# Designing a nanobody against NusG

The target is the transcription termination/antitermination protein NusG from Eubacteriales: MDTKDERKWYAVFVTTGEEDKVKERIHFRMYDELKALVPKRRMRERKEGKWQERIRPLFPGYVLLNGQINNRTYNLISDIPGVIRLLKDTNGPQEIHENEIWVLLRLMAENEVIGSSKLYVQDEKIKVIEGPLMGLEGYIKAVNKRKGRVKVFLSLMGEPRIVELCITMVQPA

The starting nanobody is: EVQLVESGGGLVQTGDSLRLSCAASGSLSAATQAAWFRQAPGKQRELVARVFASFLTYYADFAKVRFTISRDTAKQTVYLQMSSLRPEDTAVYYCAVRLDGKDYWGQGTQVTVSS

In silico complex, binder last:
Amino acid sequence: MDTKDERKWYAVFVTTGEEDKVKERIHFRMYDELKALVPKRRMRERKEGKWQERIRPLFPGYVLLNGQINNRTYNLISDIPGVIRLLKDTNGPQEIHENEIWVLLRLMAENEVIGSSKLYVQDEKIKVIEGPLMGLEGYIKAVNKRKGRVKVFLSLMGEPRIVELCITMVQPA
Amino acid sequence: EVQLVESGGGLVQTGDSLRLSCAASGSLSAATQAAWFRQAPGKQRELVARVFASFLTYYADFAKVRFTISRDTAKQTVYLQMSSLRPEDTAVYYCAVRLDGKDYWGQGTQVTVSS
């Protein structure tokens, strides 16, 4: 399915908390050229004796871009309020590694907001039976049964990113 | 391994609409991409529309206004809604998905648009 004009993935560093606003500003100016994505996770938190759901960025301070970046779009991105910088190296805008984006797209395959997964632990092995972590057990590095959370080792632009996702512990079938 | 079967093609007139369907033999819930391509006689296969995951869509310039790609995750089906068809849209249309890093293709469905 790859084409000669295949779009690439890039990252923009933004003021933390401004991710959605920057996404909207990019789409307002450049929707036909670049699509912006703010990966999110659904978290269950206990506050004042009640369970509440909150949606949080997966990578605070980052907006992901898909498209082709040239000098015009680079300059437009740099001028958007809330943008600190487009991540680049000495050769220009730095691409997100394809294997890193593949994992993110897998986590978000059915929903842009990454939800809870159901799993059990048997013989010190984690088995996910439902949810976005299904088939991605190797990325799970710690299980917090009390809080119903897992630590997931992801990578973004070659740098490790530890994120928490919600889980429900279940019994083996 | 998944098998893809396209349907909904046929002979139509300029200005007509068609909806192409792509039914999968198995689950597409882990598919990272779905796409429609087309190939006219004597031409190279070209992208029509692509969706990453289930929500991030892209269109070729000729398709931006007239065509819509979508997925029905419950039915394991990918759609291409085509409107305002033109003779230039005459081609074999192919469905494709990327699942577990591998690309799967359908056999294609013929769309013919007469003047």
């Amino acid at each position: 399915m790859d084409t000669k004009d295949e779009r690439k993935w890039y990252a923009v560093f933004v003021t933390t908390g401004e991710e959605d606003k920057v996404k909207e500003r990019i789409h307002f100016r450049m929707y036909d050229e670049l699509k912006a994505l703010v990966p999110k996770r659904r978290m269950r938190e206990r506050k004042e004796g009640k369970w509440q759901e909150r949606i949080r960025p997966l990578f605070p301070g980052y907006v992901l871009l898909n498209g082709q970046i040239n000098n015009r779009t680079y300059n437009l991105i740099s001028d958007i309020p809330g943008v600190i910088r487009l991540l680049k190296d000495t050769n220009g805008p730095q691409e997100i590694h394809e294997n890193e984006i593949w994992v993110l797209l897998r986590l978000m395959a059915e929903n842009e907001v990454i939800g809870s997964s159901k799993l059990y632990v048997q013989d010190e092995k984690i088995k996910v039976i439902e949810g976005p972590l299904m088939g991605l057990e190797g990325y799970i590095k710690a299980v917090n049964k009390r809080k119903g959370r897992v630590k997931v080792f992801l990578s973004l632009m070659g740098e490790p990113r530890i994120v928490e996702l919600c889980i429900t512990m279940v019994q083996p079938a | 391994e998944v098998q893809l079967v396209e349907s909904g093609g046929g002979l139509v007139q300029t200005g007509d609409s068609l909806r192409l369907s792509c039914a999968a033999s198995g689950s597409l819930s882990a598919a990272t991409q779905a796409a429609w391509f087309r190939q006219a006689p004597g031409k190279q296969r070209e992208l029509v529309a692509r969706v990453f995951a289930s929500f991030l869509t892209y269109y070729a310039d000729f398709a931006k206004v007239r065509f819509t790609i979508s997925r029905d995750t419950a039915k394991q089906t990918v759609y291409l809604q085509m409107s305002s068809l033109r003779p230039e849209d005459t081609a074999v249309y192919y469905c494709a998905v990327r699942l577990d890093g591998k690309d799967y293709w359908g056999q294609g469905t013929q769309v013919t648009v007469s003047s």

The site combines the target's N-terminal Met1 and Asp2, a strand surface around Trp9, Lys35 and Leu37, and a helix carrying Trp102, Leu105, Arg106 and Ala109. The binder surrounds Met1 with framework and loop residues, lays CDR2 on the strands, and reaches the helix with all three CDRs.

All structures and binding outcomes here are computed predictions, with nothing measured in an assay. Numbering is sequential along each chain, without an antibody scheme. Every change is to the binder, and each mutant is compared with the baseline, the best design so far.

## Ser54 to Asn, Phe55 to Ile, Gly101 to Asn

Predicted binding is about the same, so the baseline stays. In CDR2, Ile55 keeps the phenylalanine's contacts with target Leu37, Met108 and Glu112, while Asn54 loses the serine's hydrogen bond to the target's Ala109 backbone. New links from binder Asn101 to target Trp102 and binder Arg50 to target Asp5 may offset that loss.

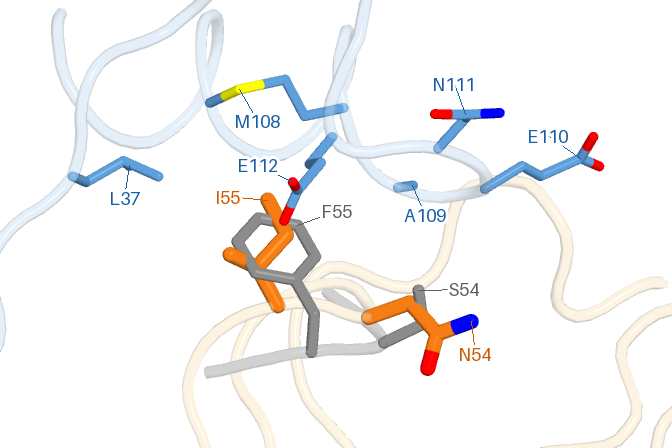
Phe55 to Ile and Ser54 to Asn near target Leu37, Met108 and Ala109, with old side chains gray, new ones orange and target residues blue. Dashes in these pictures mark polar contacts in a single prediction; only those that persist from model to model count as bonds in the text.

## Phe55 to Gly, Gly101 to Leu

Predicted affinity falls sharply. The mutant drops the ring that lay against target Leu37 and Met108 and adds bulk near target Trp102. No reliable pose emerges, so contacts cannot explain the result.

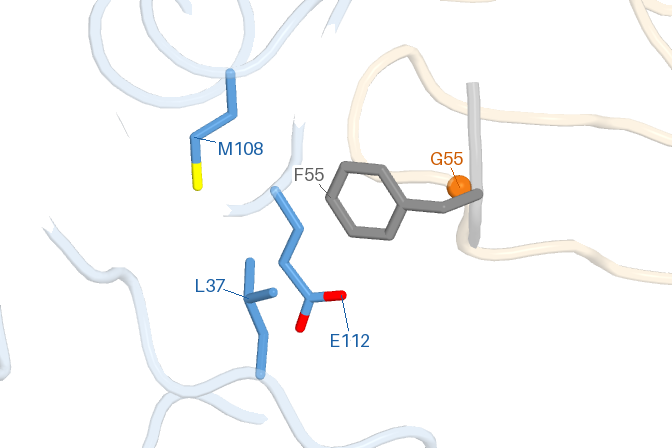
Phe55 to Gly, laid onto the baseline pose, near target Leu37, Met108 and Glu112.

## Gln33 to Trp, Arg50 to Leu

This pair is computed to be highly unfavorable, and its placement is uncertain. Both original residues engage target Met1. Leucine cannot supply arginine's hydrogen bond to that backbone, and tryptophan may crowd the space.

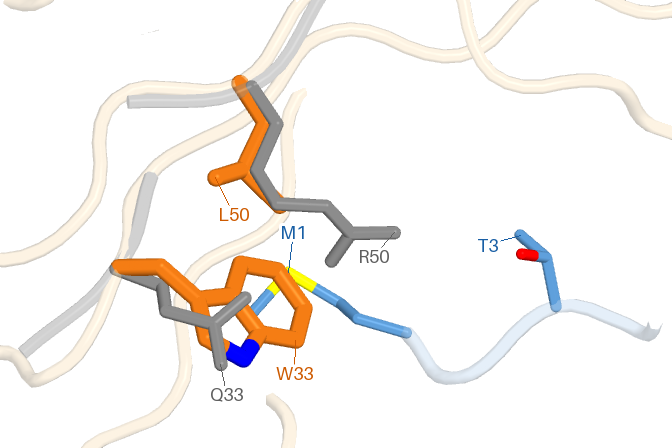
Arg50 to Leu and Gln33 to Trp, laid onto the baseline pose, near target Met1 and Thr3.

## Val97 to Ala, Arg98 to Gly, Asp103 to Glu

Predicted binding is weaker. CDR3 loses Arg98's salt bridge to target Asp2 and Asp103's hydrogen bond to the target's Met1 backbone. Binder Trp105 also leaves Met1, suggesting a looser hold on the whole N-terminus.

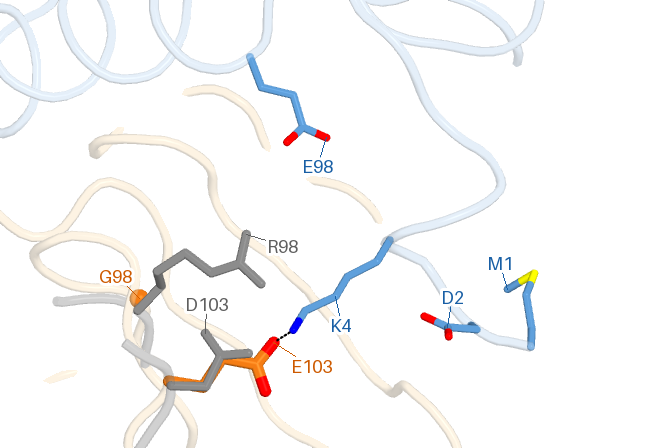
Asp103 to Glu and Arg98 to Gly near target Met1 and Asp2.

## Ser29 to Leu, Thr57 to Arg, Arg98 to Glu

Predicted affinity drops steeply, with no dependable pose. The binder's charge reversal at 98 could repel target Asp2, although the residues touching target Glu110 and Lys35 change too.

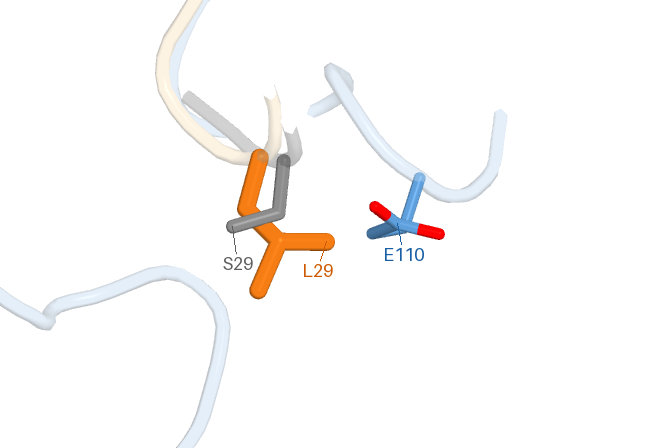
Ser29 to Leu beside target Glu110.

## Ser29 to Trp, Ala53 to Val, Phe55 to Arg

The combination is computed to be very unfavorable. It enlarges two small residues beside target Glu110 and Ala109 and puts a charge where the ring met target Leu37 and Met108. Crowding is plausible, but there is no trustworthy pose to check.

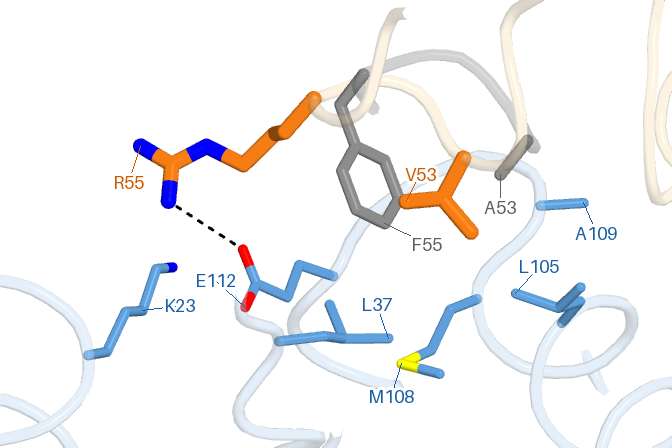
Phe55 to Arg and Ala53 to Val near target Leu37, Met108 and Ala109.

## Phe52 to Tyr, Leu56 to Ile

Predicted affinity holds level, and the baseline stands. Tyr52 stays on target Trp9, trading contact with target Leu105 for Asn66 and Arg7, whose backbone it hydrogen-bonds. Ile56 covers target Trp9 and Lys35 as leucine did, as expected of a similar aliphatic side chain.

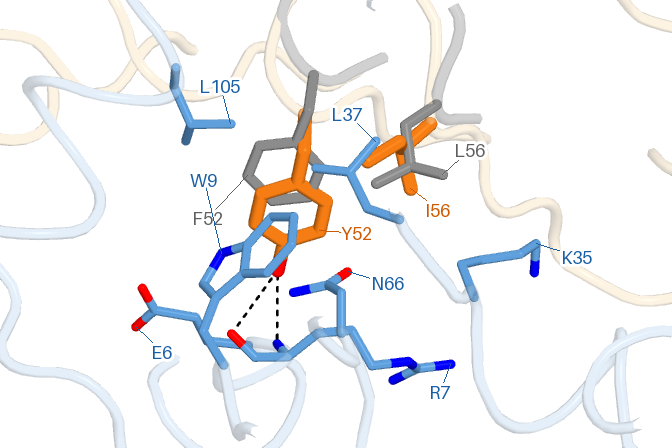
Phe52 to Tyr and Leu56 to Ile near target Arg7, Trp9 and Lys35.

## Arg50 to Met, Phe55 to Tyr, Asp103 to Ile

Predicted binding is much weaker, and the complex is poorly defined. Binder Arg50 and Asp103 both hydrogen-bonded to the target's Met1 backbone, which their hydrophobic replacements are ill suited to do. Tyr55's part cannot be separated.

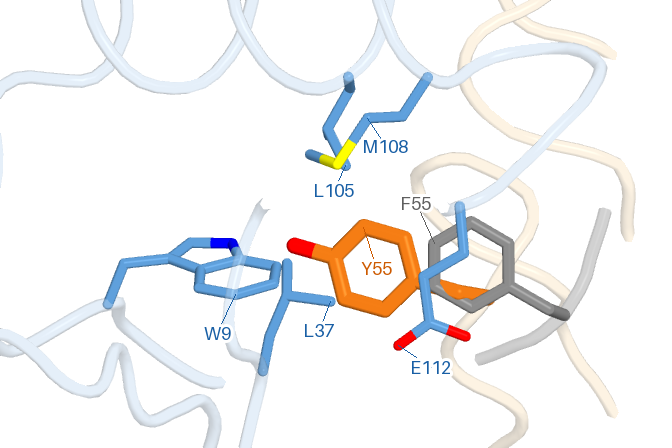
Phe55 to Tyr, laid onto the baseline pose, near target Leu37, Met108 and Glu112.

## Ala30 to Phe, Ser54 to Gly, Gly101 to Leu

Predicted binding is stronger, and this mutant becomes the baseline. Two residues that only grazed the target now lie against it: CDR1's Phe30 on target Arg106 and Met134, and CDR3's Leu101 on target Trp102. Burying more nonpolar surface probably outweighs losing Ser54's hydrogen bond. Binder Arg98 also gains a salt bridge to target Glu98.

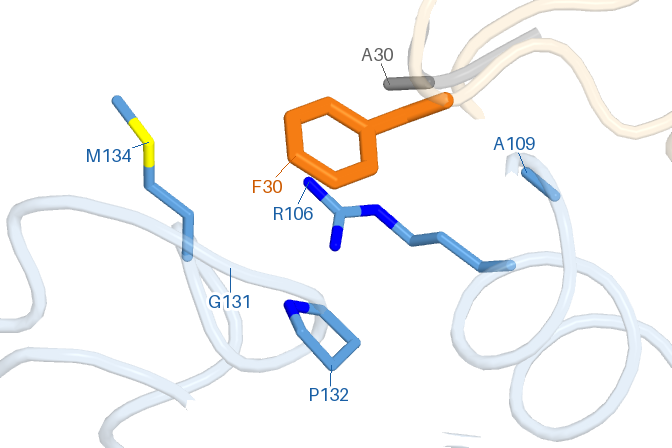
Ala30 to Phe beside target Arg106 and Met134.

## Phe30 to Tyr, Phe52 to His, Tyr58 to Arg

Predicted affinity is essentially unchanged, so nothing carries forward. Tyr30 keeps target Arg106 and exchanges Met134 for a hydrogen bond to the Gly131 backbone. The smaller His52 retains only target Trp9. Arg58 hydrogen-bonds to target Asn66 but brings positive charge near target Arg7, so gains and costs may cancel.

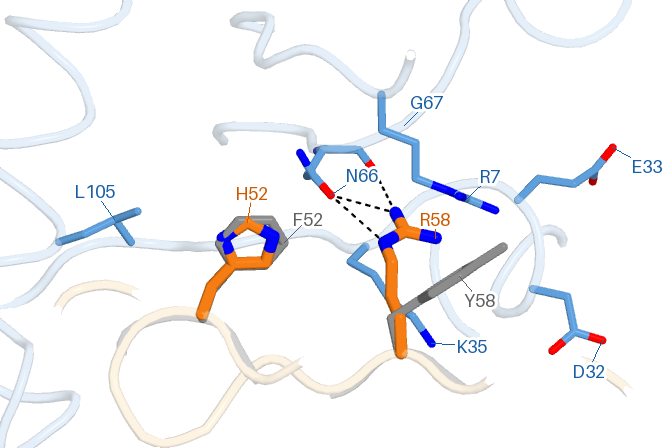
Tyr58 to Arg and Phe52 to His near target Arg7, Lys35 and Asn66.

## Ala34 to Ser, Phe52 to Tyr

Predicted affinity rises, and both changes enter the baseline. Local contacts do not explain it: Ser34 has no lasting target contact, and Tyr52 meets target Trp9, Asn66 and Leu105 just as phenylalanine did. A subtle reseating may be responsible, since binder Arg50, Arg71 and Arg98 gain polar links to target Met1, Ala109 and Asp2, respectively.

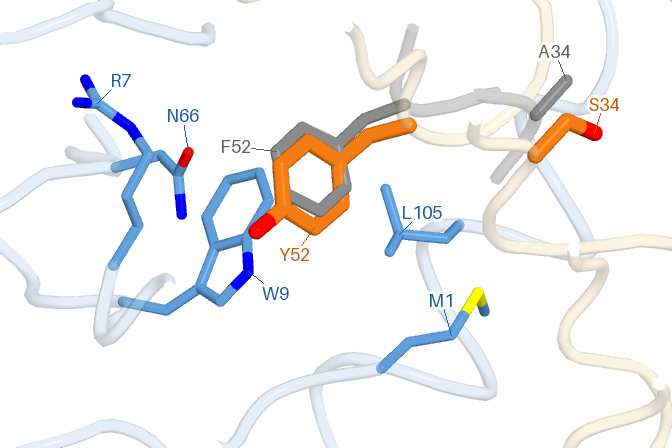
Phe52 to Tyr and Ala34 to Ser, with target Met1, Trp9, Asn66 and Leu105.

## Phe30 to Ser, Asp100 to Ser, Asp103 to Leu

These changes are computed to be strongly unfavorable. Ser30 no longer reaches target Met134, Ser100 gives up the salt bridge to target Arg106, and Leu103 touches target Met1 without hydrogen-bonding to it. Binder Arg50 loses its Met1 bond too, so several anchors go together.

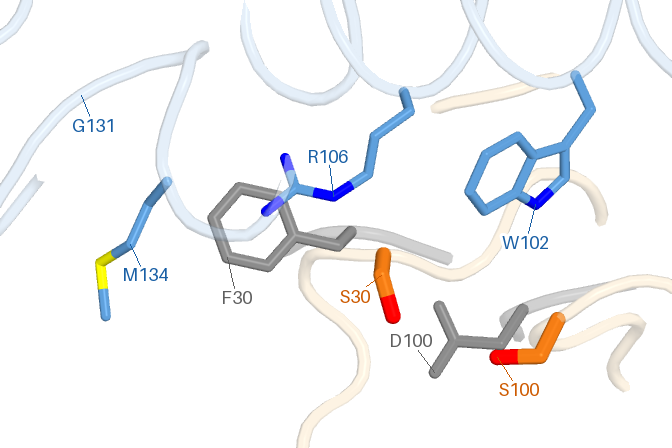
Phe30 to Ser and Asp100 to Ser near target Trp102, Arg106 and Met134.

## Ser29 to Thr, Phe55 to Met, Leu56 to Ser

Predicted binding is far weaker. Thr29 gains contact with target Glu110, but Met55 only brushes target Glu112, and binder Gly54 loses a backbone hydrogen bond to target Ala109. Small, polar Ser56 abandons target Trp9 and scarcely reaches Lys35, plausibly a costly loss of hydrophobic cover.

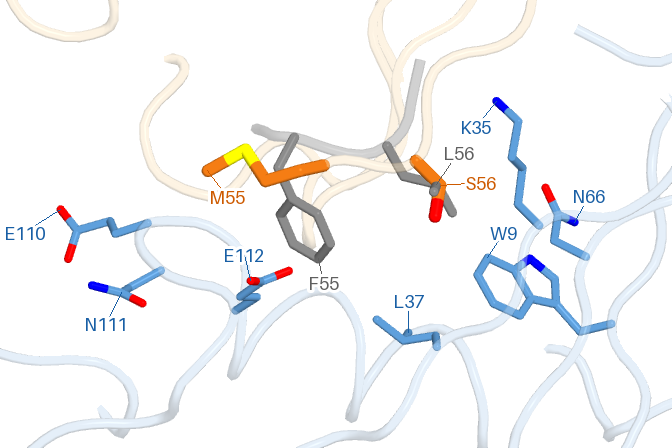
Phe55 to Met and Leu56 to Ser near target Trp9, Lys35 and Glu112.

## Phe30 to Asp, Leu56 to Tyr, Ala96 to Ile

Predicted affinity falls a long way, and no convincing pose remains. Aspartate replaces the ring on target Met134, while the larger Tyr56 and Ile96 might crowd target Trp9 and Met1.

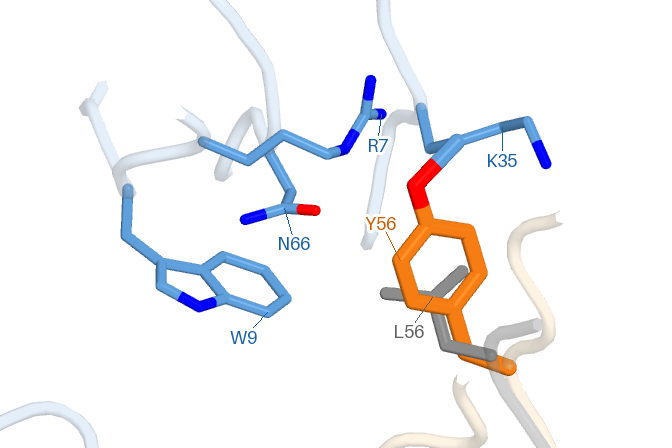
Leu56 to Tyr near target Trp9 and Lys35.

## Thr32 to Gln, Arg98 to Ile, Leu101 to Tyr

Again predicted binding is much weaker, without a clear pose. Binder Ile98 cannot form arginine's salt bridges to target Asp2 and Glu98, and the other changes add bulk beside target Trp102.

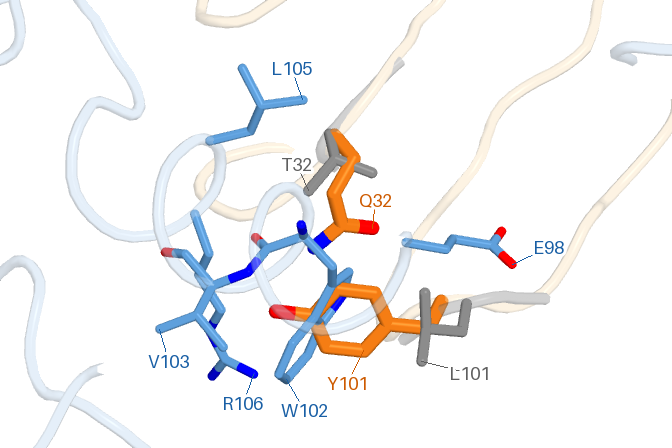
Leu101 to Tyr and Thr32 to Gln, laid onto the baseline pose, near target Glu98, Trp102 and Arg106.

## Phe55 to Gly, Leu56 to Ile, Leu99 to Ile

This mutant is computed to be favorable and becomes the baseline. Gly55 sheds nearly all the ring's contacts, Ile56 preserves those with target Trp9 and Lys35, and Ile99 makes no consistent contact. Binder Ser29 gains a backbone hydrogen bond to target Glu110, while Gly54 loses its bond to target Ala109. The contacts offer no clear explanation. Gly55 and Leu101 did badly together in the starting design, so their effect appears to depend on the surrounding sequence.

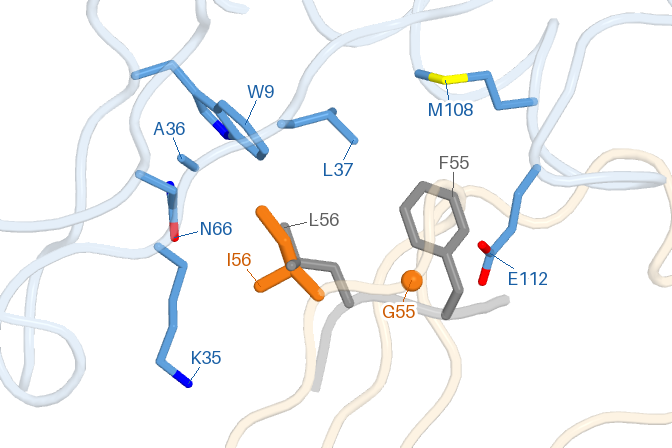
Leu56 to Ile and Phe55 to Gly near target Trp9, Lys35, Leu37 and Glu112.

## What this target wants

That last mutant is the best overall, with a confidently modelled interface and far stronger predicted binding than the start. It carries Phe30, Ser34, Tyr52, Gly54, Gly55, Ile56, Ile99 and Leu101.

Its sequence is: EVQLVESGGGLVQTGDSLRLSCAASGSLSFATQSAWFRQAPGKQRELVARVYAGGITYYADFAKVRFTISRDTAKQTVYLQMSSLRPEDTAVYYCAVRIDLKDYWGQGTQVTVSS

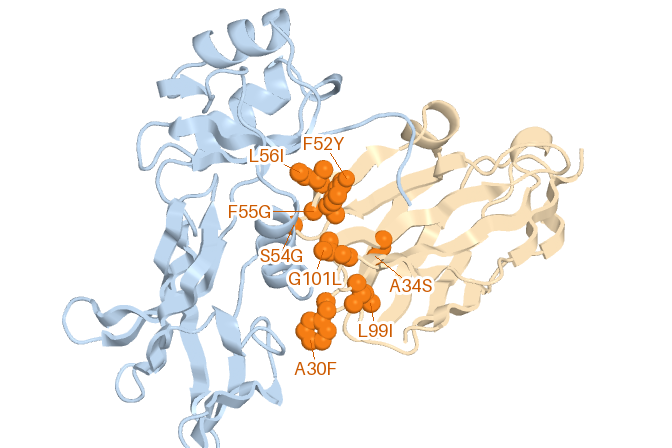
The final complex, with the target pale blue, the binder pale orange and side chains differing from the start as orange spheres.

Since changes always come in groups, individual preferences are inferences. The predictions favor enclosing target Met1 with binder Gln33, Phe37, Ala96 and Trp105, while Arg50 and Asp103 hydrogen-bond to its backbone. They also favor complementary charges: binder Arg98 for target Asp2, and binder Asp100 for target Arg106.

Along the helix, they favor an aromatic at binder position 30 and leucine at 101. On the strands, they favor a ring at 52 and leucine or isoleucine at 56 against target Trp9, with Tyr58 hydrogen-bonding to target Asn66. Position 55 can do without its ring in the final sequence.

Avoid replacing binder Arg50, Arg98 or Asp103, or putting small polar residues at 30 or 56: every mutant that does so has weaker predicted binding.